# Changes to a nanobody against a DUF3768 protein

The target was a DUF3768 domain-containing protein from Rhodobacterales, possibly one domain of a longer chain. The site lay across several strands, neighbouring loops and a helical stretch near the C-terminus.

Target sequence: MTVNALSEPVKLTATMSPLQKNRTLNDHFRKTAKGGIVSISWGIHMLGRAEADTIMKKLGGAEGDSSCDAGSEHDSGEITVNSRRIYWEINYYNKAFDDMSLDSTNPDQTTRFMTLLLDSEL

Starting nanobody (VHH): EVQLVESGGGLVQAGGSLRLFCAASGFRVHIFMMAWLRQAPGKRREWVALIRSSGTTRYADSVKDRFTISRDNAKNTVSLQMNSLKPEDTAIYFCARYTPSGELLWGQGTQVTVSS

Co-folded model of the target and the binder:
Amino acid sequence: MTVNALSEPVKLTATMSPLQKNRTLNDHFRKTAKGGIVSISWGIHMLGRAEADTIMKKLGGAEGDSSCDAGSEHDSGEITVNSRRIYWEINYYNKAFDDMSLDSTNPDQTTRFMTLLLDSEL
Amino acid sequence: EVQLVESGGGLVQAGGSLRLFCAASGFRVHIFMMAWLRQAPGKRREWVALIRSSGTTRYADSVKDRFTISRDNAKNTVSLQMNSLKPEDTAIYFCARYTPSGELLWGQGTQVTVSS
Repeated sequence: MTVNALSEPVKLTATMSPLQKNRTLNDHFRKTAKGGIVSISWGIHMLGRAEADTIMKKLGGAEGDSSCDAGSEHDSGEITVNSRRIYWEINYYNKAFDDMSLDSTNPDQTTRFMTLLLDSEL
Repeated sequence: EVQLVESGGGLVQAGGSLRLFCAASGFRVHIFMMAWLRQAPGKRREWVALIRSSGTTRYADSVKDRFTISRDNAKNTVSLQMNSLKPEDTAIYFCARYTPSGELLWGQGTQVTVSS
């Protein structure tokens, strides 16, 4: 059981807009790799465990923060790690993983799914 | 069974327009990131346009402002509107679905030939 599911600082309030709620959930997920499923492409996997770990660490840090468009719900971006451009995005699936979530702001109905790809894999 | 079938290709003069269509079966197009790729004879396959499950889009620099990707969730199709076509756009165009592992699934392609 992850600390993020029980007591972490992810707080959703009634006054938040849907955009603010999604941004909060997406930022937490990107920074911690918790609260969703992370899928790393075959090309990133083949770089080796150490490089993949570095990519995930950079994505959760300042490089990932700056890769998000201002005013967005922070659901996608691009970072550069060791001269490689990494595209990332978060999608909102339902718990059955057979359609999009009907309410992405509700973690009980939503599986967040983050995909990382090398730019060359686009 | 999962399938992607491209159509709408053909011969067109430079400056002309074409609209390509991709019919998907076995999955719903709005769930996955979808893309158009192209491959000219003797060249590497390159991406052209993509549309995320959210509906946001991205284009290769060589086609930006000339091409538009869209999808119709009710018909389960993805389309590529191509305007101001140039001879260098001549290629086989493939509709593609990205998998969660980052691999591509694509169809047989549709030929676009732009005469000068």

Numbering ran sequentially along each chain, without an antibody scheme. All structures, and all gains, losses and ties in binding, were computed rather than measured. Each mutant was compared with the parent, the best design up to then. The starting nanobody could not be placed reliably on the target.

## His98 and Leu101

In our computational screen, histidine in place of Tyr98 with leucine in place of Ser101 was predicted to strengthen binding greatly. A defined complex emerged, with these CDR3 residues against target Leu122 and Phe113, respectively. Covering those hydrophobic side chains may have helped, though neither change was isolated. This mutant became the parent.

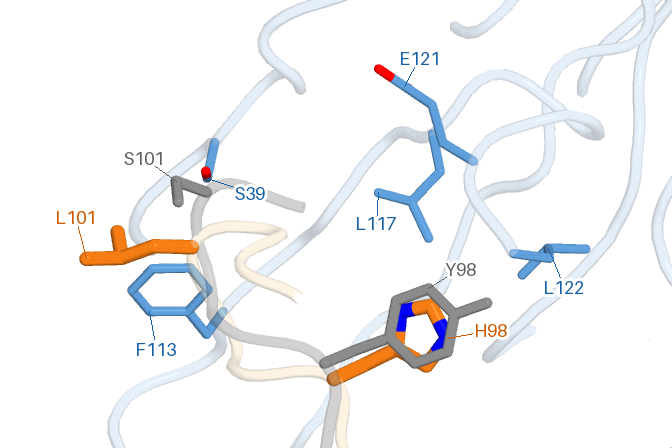
Binder His98 and Leu101 near target Phe113 and Leu122, with old side chains gray, new ones orange and target residues blue. Dashes in these pictures mark polar contacts in a single prediction; the discussion ignores those that don't recur across predictions.

## Ile50

The expected effect of isoleucine in place of Leu50 was that binding stayed about the same. This CDR2 side chain traded target Leu122 for Tyr87, apparently an even hydrophobic exchange, while binder Ile31 lost contact with target Met100. The parent was kept.

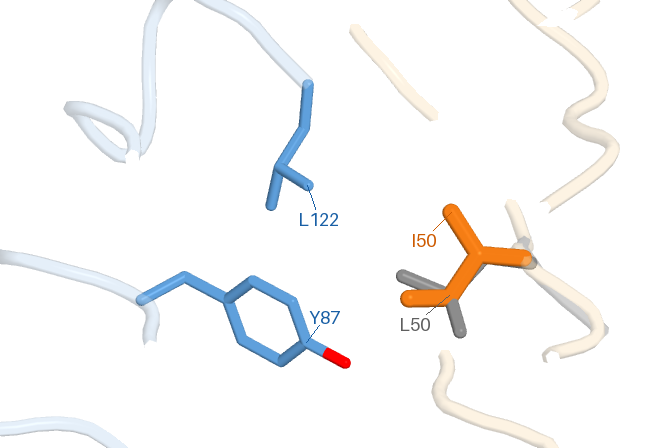
Isoleucine in place of binder Leu50, with target Tyr87 and Leu122.

## Leu100

CDR3 received leucine in place of Pro100, and what followed was a predicted impairment of binding. Leucine kept proline's packing on target Tyr93 and Phe113 and added Phe97, but the backbone hydrogen bond moved from target Thr115 to Ser39. Proline's rigid ring may have held the loop in a better shape. Proline stayed.

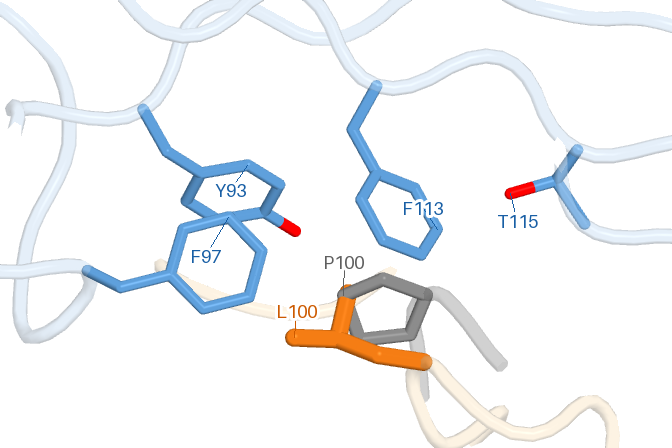
Leucine in place of binder Pro100, with target Tyr93, Phe97, Phe113 and Thr115.

## Thr28, Arg30 and Asn54

With threonine in place of Arg28, arginine in place of His30 and asparagine in place of Ser54, modelled affinity rose. In CDR1, position 28 made no lasting contact either way, while Arg30 turned a hydrogen bond with target Asp99 into a salt bridge. In CDR2, Asn54 gained a hydrogen bond to target Asp75.

These bonds to acidic loops plausibly outweighed the contacts lost by binder Ile31 (to target Tyr93 and Asp99) and Ser53 (to target Asn91). All three changes were carried forward, their separate contributions unknown.

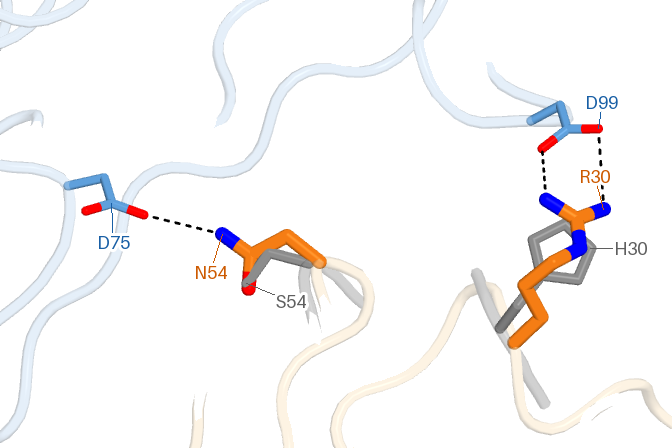
Binder Arg30 and Asn54 with target Asp75 and Asp99.

## Arg54 and Trp102

The mutant with arginine in place of Asn54 and tryptophan in place of Gly102 sank far below the parent in predicted affinity. It had no dependable pose and was dropped. Asn54 had bonded to target Asp75, and Gly102 in CDR3 had grazed target Leu117. Either larger side chain might have crowded the interface.

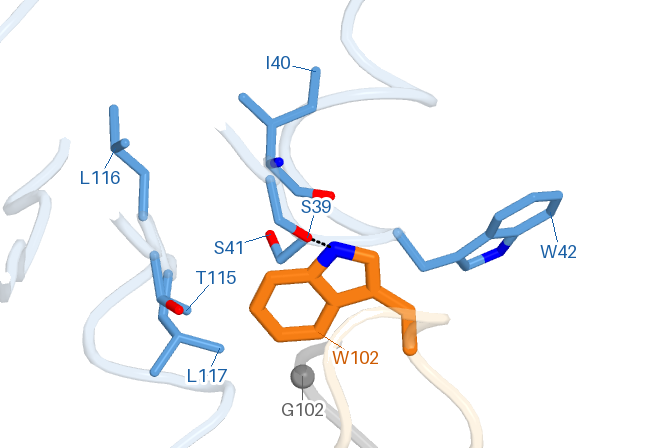
Tryptophan in place of binder Gly102, near target Trp42, Thr115 and Leu117.

## Tyr98 and Thr100

Tyrosine in place of His98 with threonine in place of Pro100 was predicted to weaken binding severely. The model no longer settled on a complex. The pair disturbed CDR3's contacts with target Leu122, Tyr93, Phe113 and Thr115 at once, so neither change could be singled out. Both were discarded.

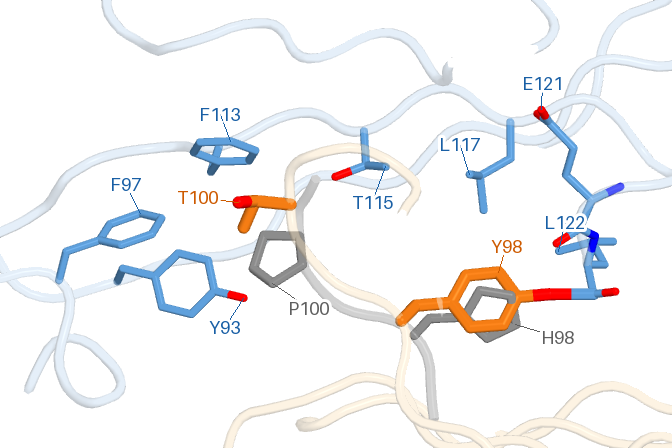
Binder Tyr98 and Thr100 with target Tyr93, Phe113, Thr115 and Leu122.

## Thr31 and Gly54

The predicted effect of threonine in place of Ile31 and glycine in place of Asn54 was much weaker binding. No convincing pose remained, and the parent stood. Threonine offered less hydrophobic surface for target Met100, and glycine had no side chain to bond with target Asp75; either could have mattered.

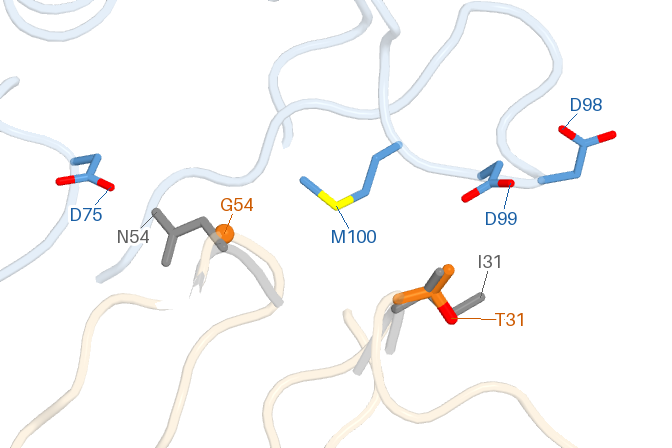
Binder Thr31 and Gly54 with target Asp75, Asp99 and Met100.

## Lys52

CDR2 took lysine in place of Arg52, and a large predicted loss of binding followed. Lysine preserved the salt bridge to target Asp75 and hydrogen bonds to the Asp75 and Ile90 backbone. However, it merely packed against target Glu89, formerly a salt-bridge partner, and lost the hydrogen bond to Asn91. Charge alone seemed insufficient: arginine's broad guanidinium group can reach more partners at once. Arginine was retained.

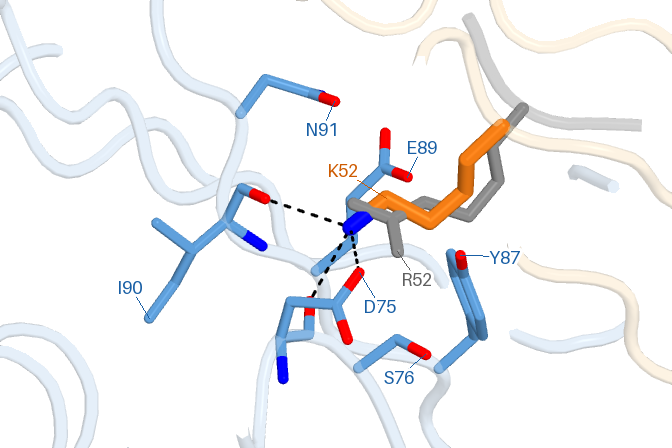
Lysine in place of binder Arg52, with target Asp75, Glu89, Ile90 and Asn91.

## Phe50

With phenylalanine in place of Leu50, computed affinity rose. The ring packed on both target Tyr87 and Leu122, where leucine and isoleucine had each reached only one, suggesting a better-filled space. Binder Arg52 added packing on target Glu89, while binder Arg58 lost its salt bridge to target Glu78. This mutant became the parent.

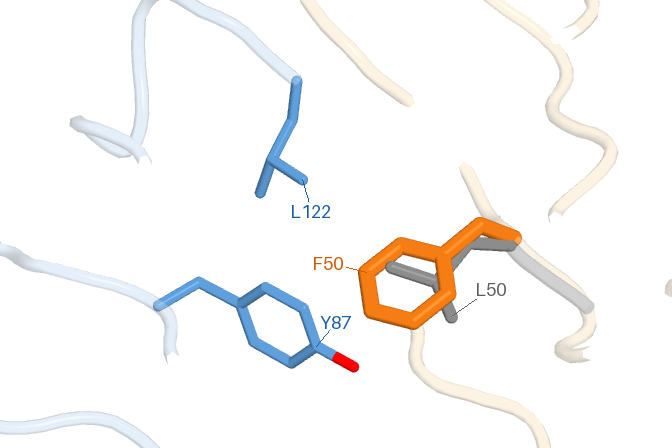
Phenylalanine in place of binder Leu50, with target Tyr87 and Leu122.

## Glu100

The mutant with glutamate in place of Pro100 fell far below the parent in modelled affinity. It still touched target Phe97 and Phe113 but lost Tyr93 and the backbone bond to Thr115. Besides removing proline's constraint, it put a charge among aromatic rings, probably a further cost. Binder Arg58 regained target Glu78, but the change was rejected.

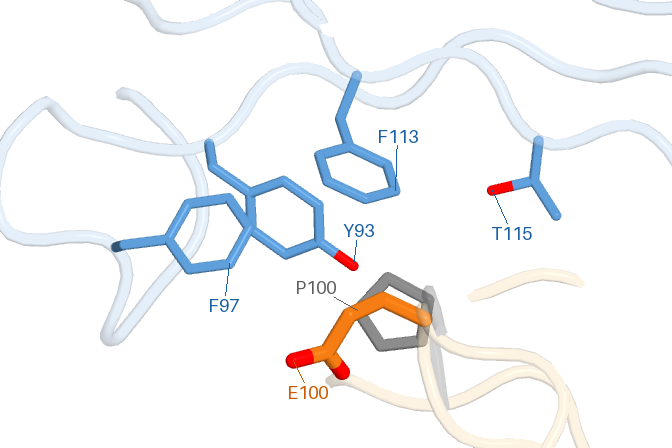
Glutamate in place of binder Pro100, with target Tyr93, Phe97, Phe113 and Thr115.

## Phe29

In our screen, phenylalanine in place of Val29 was predicted to strengthen binding. Neither residue touched the target consistently, so direct contacts did not explain the gain. An effect on CDR1's shape was possible, since binder Ile31 picked up target Asp99, though binder Met33 lost target Tyr87. The change was carried forward.

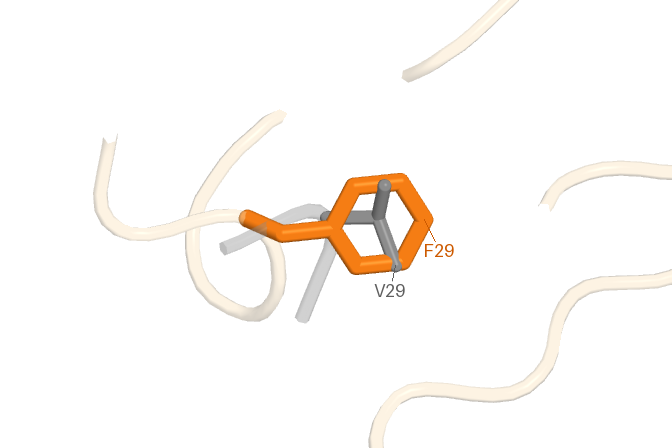
Phenylalanine in place of binder Val29, with no target residue close enough to draw.

## Asn52, Thr100 and Ala101

The computed effect of asparagine in place of Arg52, threonine in place of Pro100 and alanine in place of Leu101 was far weaker binding. The mutant could not be positioned with confidence and was dropped. Leu101 had only brushed target Ser39 and Phe113, making the losses of Arg52's polar network and Pro100's ring the likelier causes.

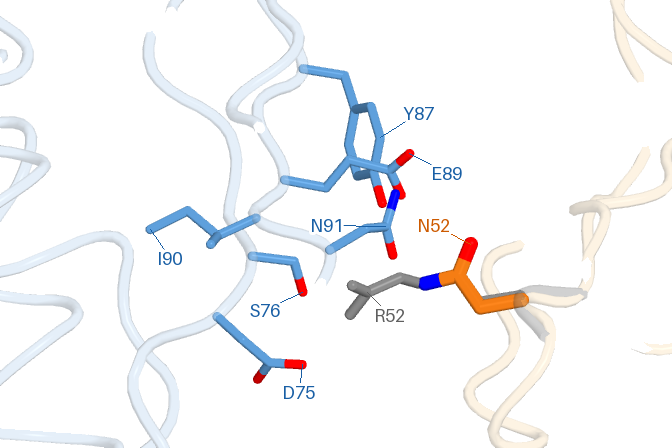
Asparagine in place of binder Arg52, laid onto the parent's pose near target Asp75, Glu89 and Asn91.

## Asp30, Lys52 and Ser98

The binder was given aspartate in place of Arg30, lysine in place of Arg52 and serine in place of His98. Predicted binding was badly impaired, with no clear pose. Lys52 had already been costly alone; aspartate might also have repelled target Asp99, and serine offered little to pack on target Leu122. None was kept.

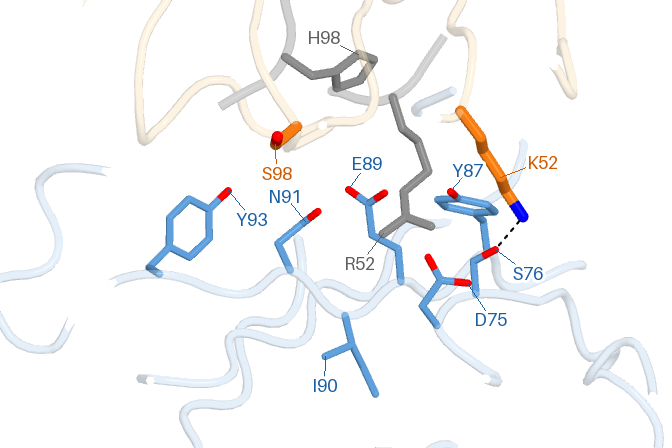
Binder Lys52 and Ser98 with target Asp75, Glu89, Asn91 and Tyr93.

## Ser30, Thr102 and Phe104

With serine in place of Arg30, threonine in place of Gly102 and phenylalanine in place of Leu104, modelled affinity fell sharply. The placement became uncertain, and the parent stood. Serine could not form the salt bridge to target Asp99. In CDR3, Gly102 had skimmed target Thr115 and Leu117, and Leu104 target Glu121 and Leu122, so added bulk may not have fitted.

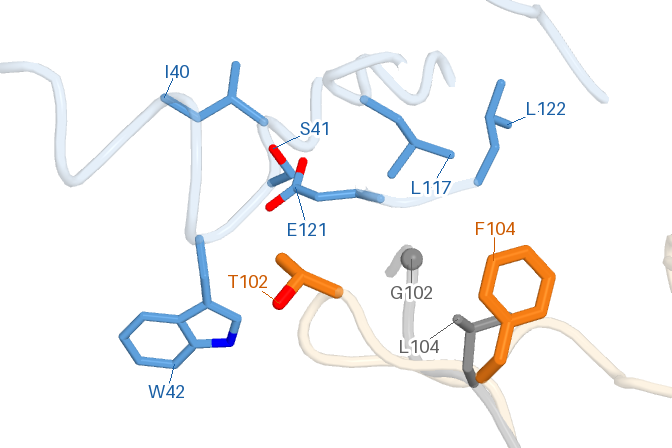
Binder Thr102 and Phe104 laid onto the parent's pose, near target Trp42, Leu117, Glu121 and Leu122.

## Tyr100 and Ile101

The mutant with tyrosine in place of Pro100 and isoleucine in place of Leu101 sank far below the parent in computed affinity. Tyrosine kept target Tyr93 and Phe113, but its backbone bonded to Ser39 instead of Thr115. Isoleucine only grazed target Ser39, Ser41 and Trp42.

Binder Arg58 left target Gly77 and paired with Glu78, close to the like-charged Arg85, which lost its salt bridge to binder Asp61. The disturbance thus seemed to spread beyond CDR3. Neither change was kept.

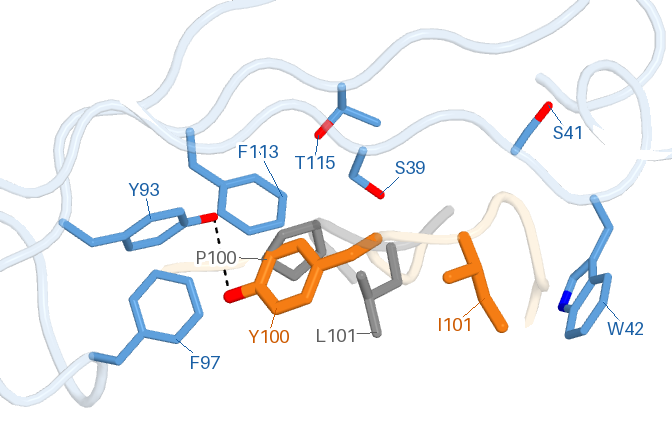
Binder Tyr100 and Ile101 with target Ser39, Trp42, Tyr93 and Phe113.

## Thr100

Threonine in place of Pro100, on its own, was predicted to weaken binding greatly. Packing on target Tyr93 and Phe113 survived, but the backbone bond to Thr115 vanished, and binder Arg58 lost target Gly77. Every modelled pose with proline replaced had lacked that bond, pointing to backbone geometry as proline's contribution. The parent remained.

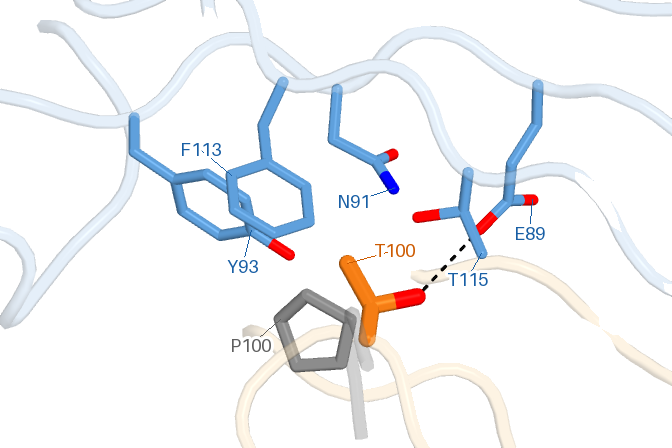
Threonine in place of binder Pro100, with target Tyr93, Phe113 and Thr115.

## Leu50, Ser54 and Asn101

The predicted effect of leucine in place of Phe50, serine in place of Asn54 and asparagine in place of Leu101 was much weaker binding. The pose shifted: Leu50 scarcely reached target Tyr87, and Asn101 had no stable partner, although Ser54 still bonded to target Asp75 and touched Glu73.

Binder Arg30 and Ile31 lost target Asp99, and binder Trp47 its hydrogen bond to target Asp119. New contacts with target Asp75 and Met100 apparently did not compensate, and the mutant was dropped.

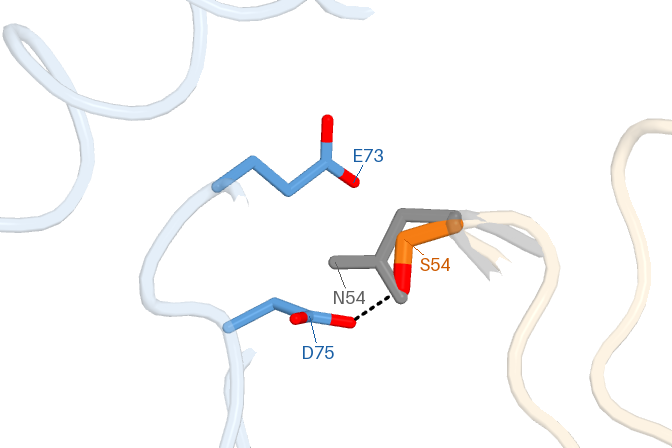
Serine in place of binder Asn54, with the parent laid onto the new pose near target Glu73 and Asp75.

## Asn58

CDR2 received asparagine in place of Arg58, and a severe predicted loss of binding followed. No trustworthy pose was found. Arginine had packed on target Gly77 and Tyr87, which the shorter, neutral asparagine probably could not reach. The change was discarded.

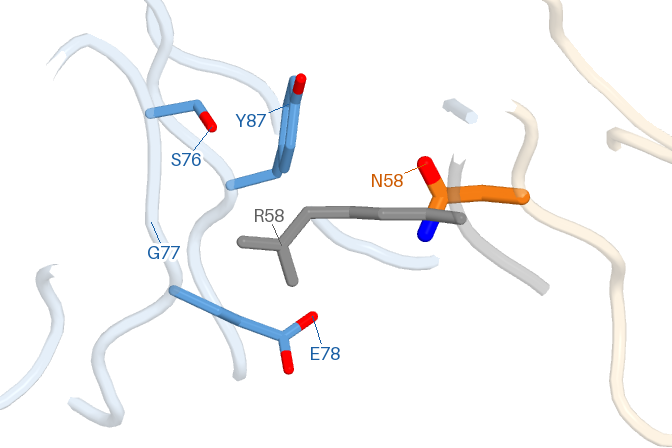
Asparagine in place of binder Arg58, with target Gly77, Glu78 and Tyr87.

## What the predictions favored

The best design was the parent established by the Phe29 change. It had a confidently modelled interface and was predicted to bind far better than the start, from which it differed by Thr28, Phe29, Arg30, Phe50, Asn54, His98 and Leu101.

Final sequence: EVQLVESGGGLVQAGGSLRLFCAASGFTFRIFMMAWLRQAPGKRREWVAFIRSNGTTRYADSVKDRFTISRDNAKNTVSLQMNSLKPEDTAIYFCARHTPLGELLWGQGTQVTVSS

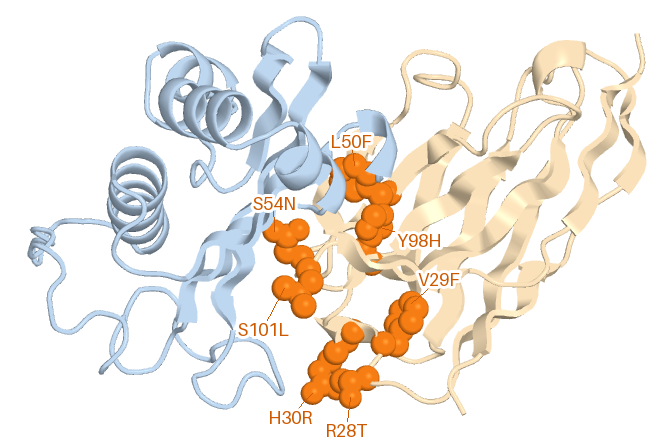
The final complex, with the target pale blue, the binder pale orange and side chains differing from the start as orange spheres.

The predictions favored arginines and hydrogen-bond donors facing the target's acidic residues. Binder Arg52 joined target Asp75, Glu89, Ile90 and Asn91, supported by binder Asn54 at Asp75, while binder Arg30 paired with target Asp99. Framework Asp61 supplied the opposite charge for target Arg85.

The remaining surface favored close packing. Binder Phe50's aromatic ring spanned target Tyr87 and Leu122, with binder His98 and framework Trp47 also on Leu122, and Trp47 bonding to target Asp119. Binder Arg58 lay along target Gly77 and Tyr87, and binder Ile31 against target Asp99 and Met100. Binder Pro100 covered target Tyr93 and Phe113 while keeping the backbone bond to Thr115. Phe29 appeared to help indirectly.

The clearest things to avoid were replacing the binder's Pro100, shortening its Arg58, or exchanging its Arg52 even for lysine. Bulk at Gly102 and loss of Arg30's positive charge also looked unfavorable, but were tested only alongside other changes.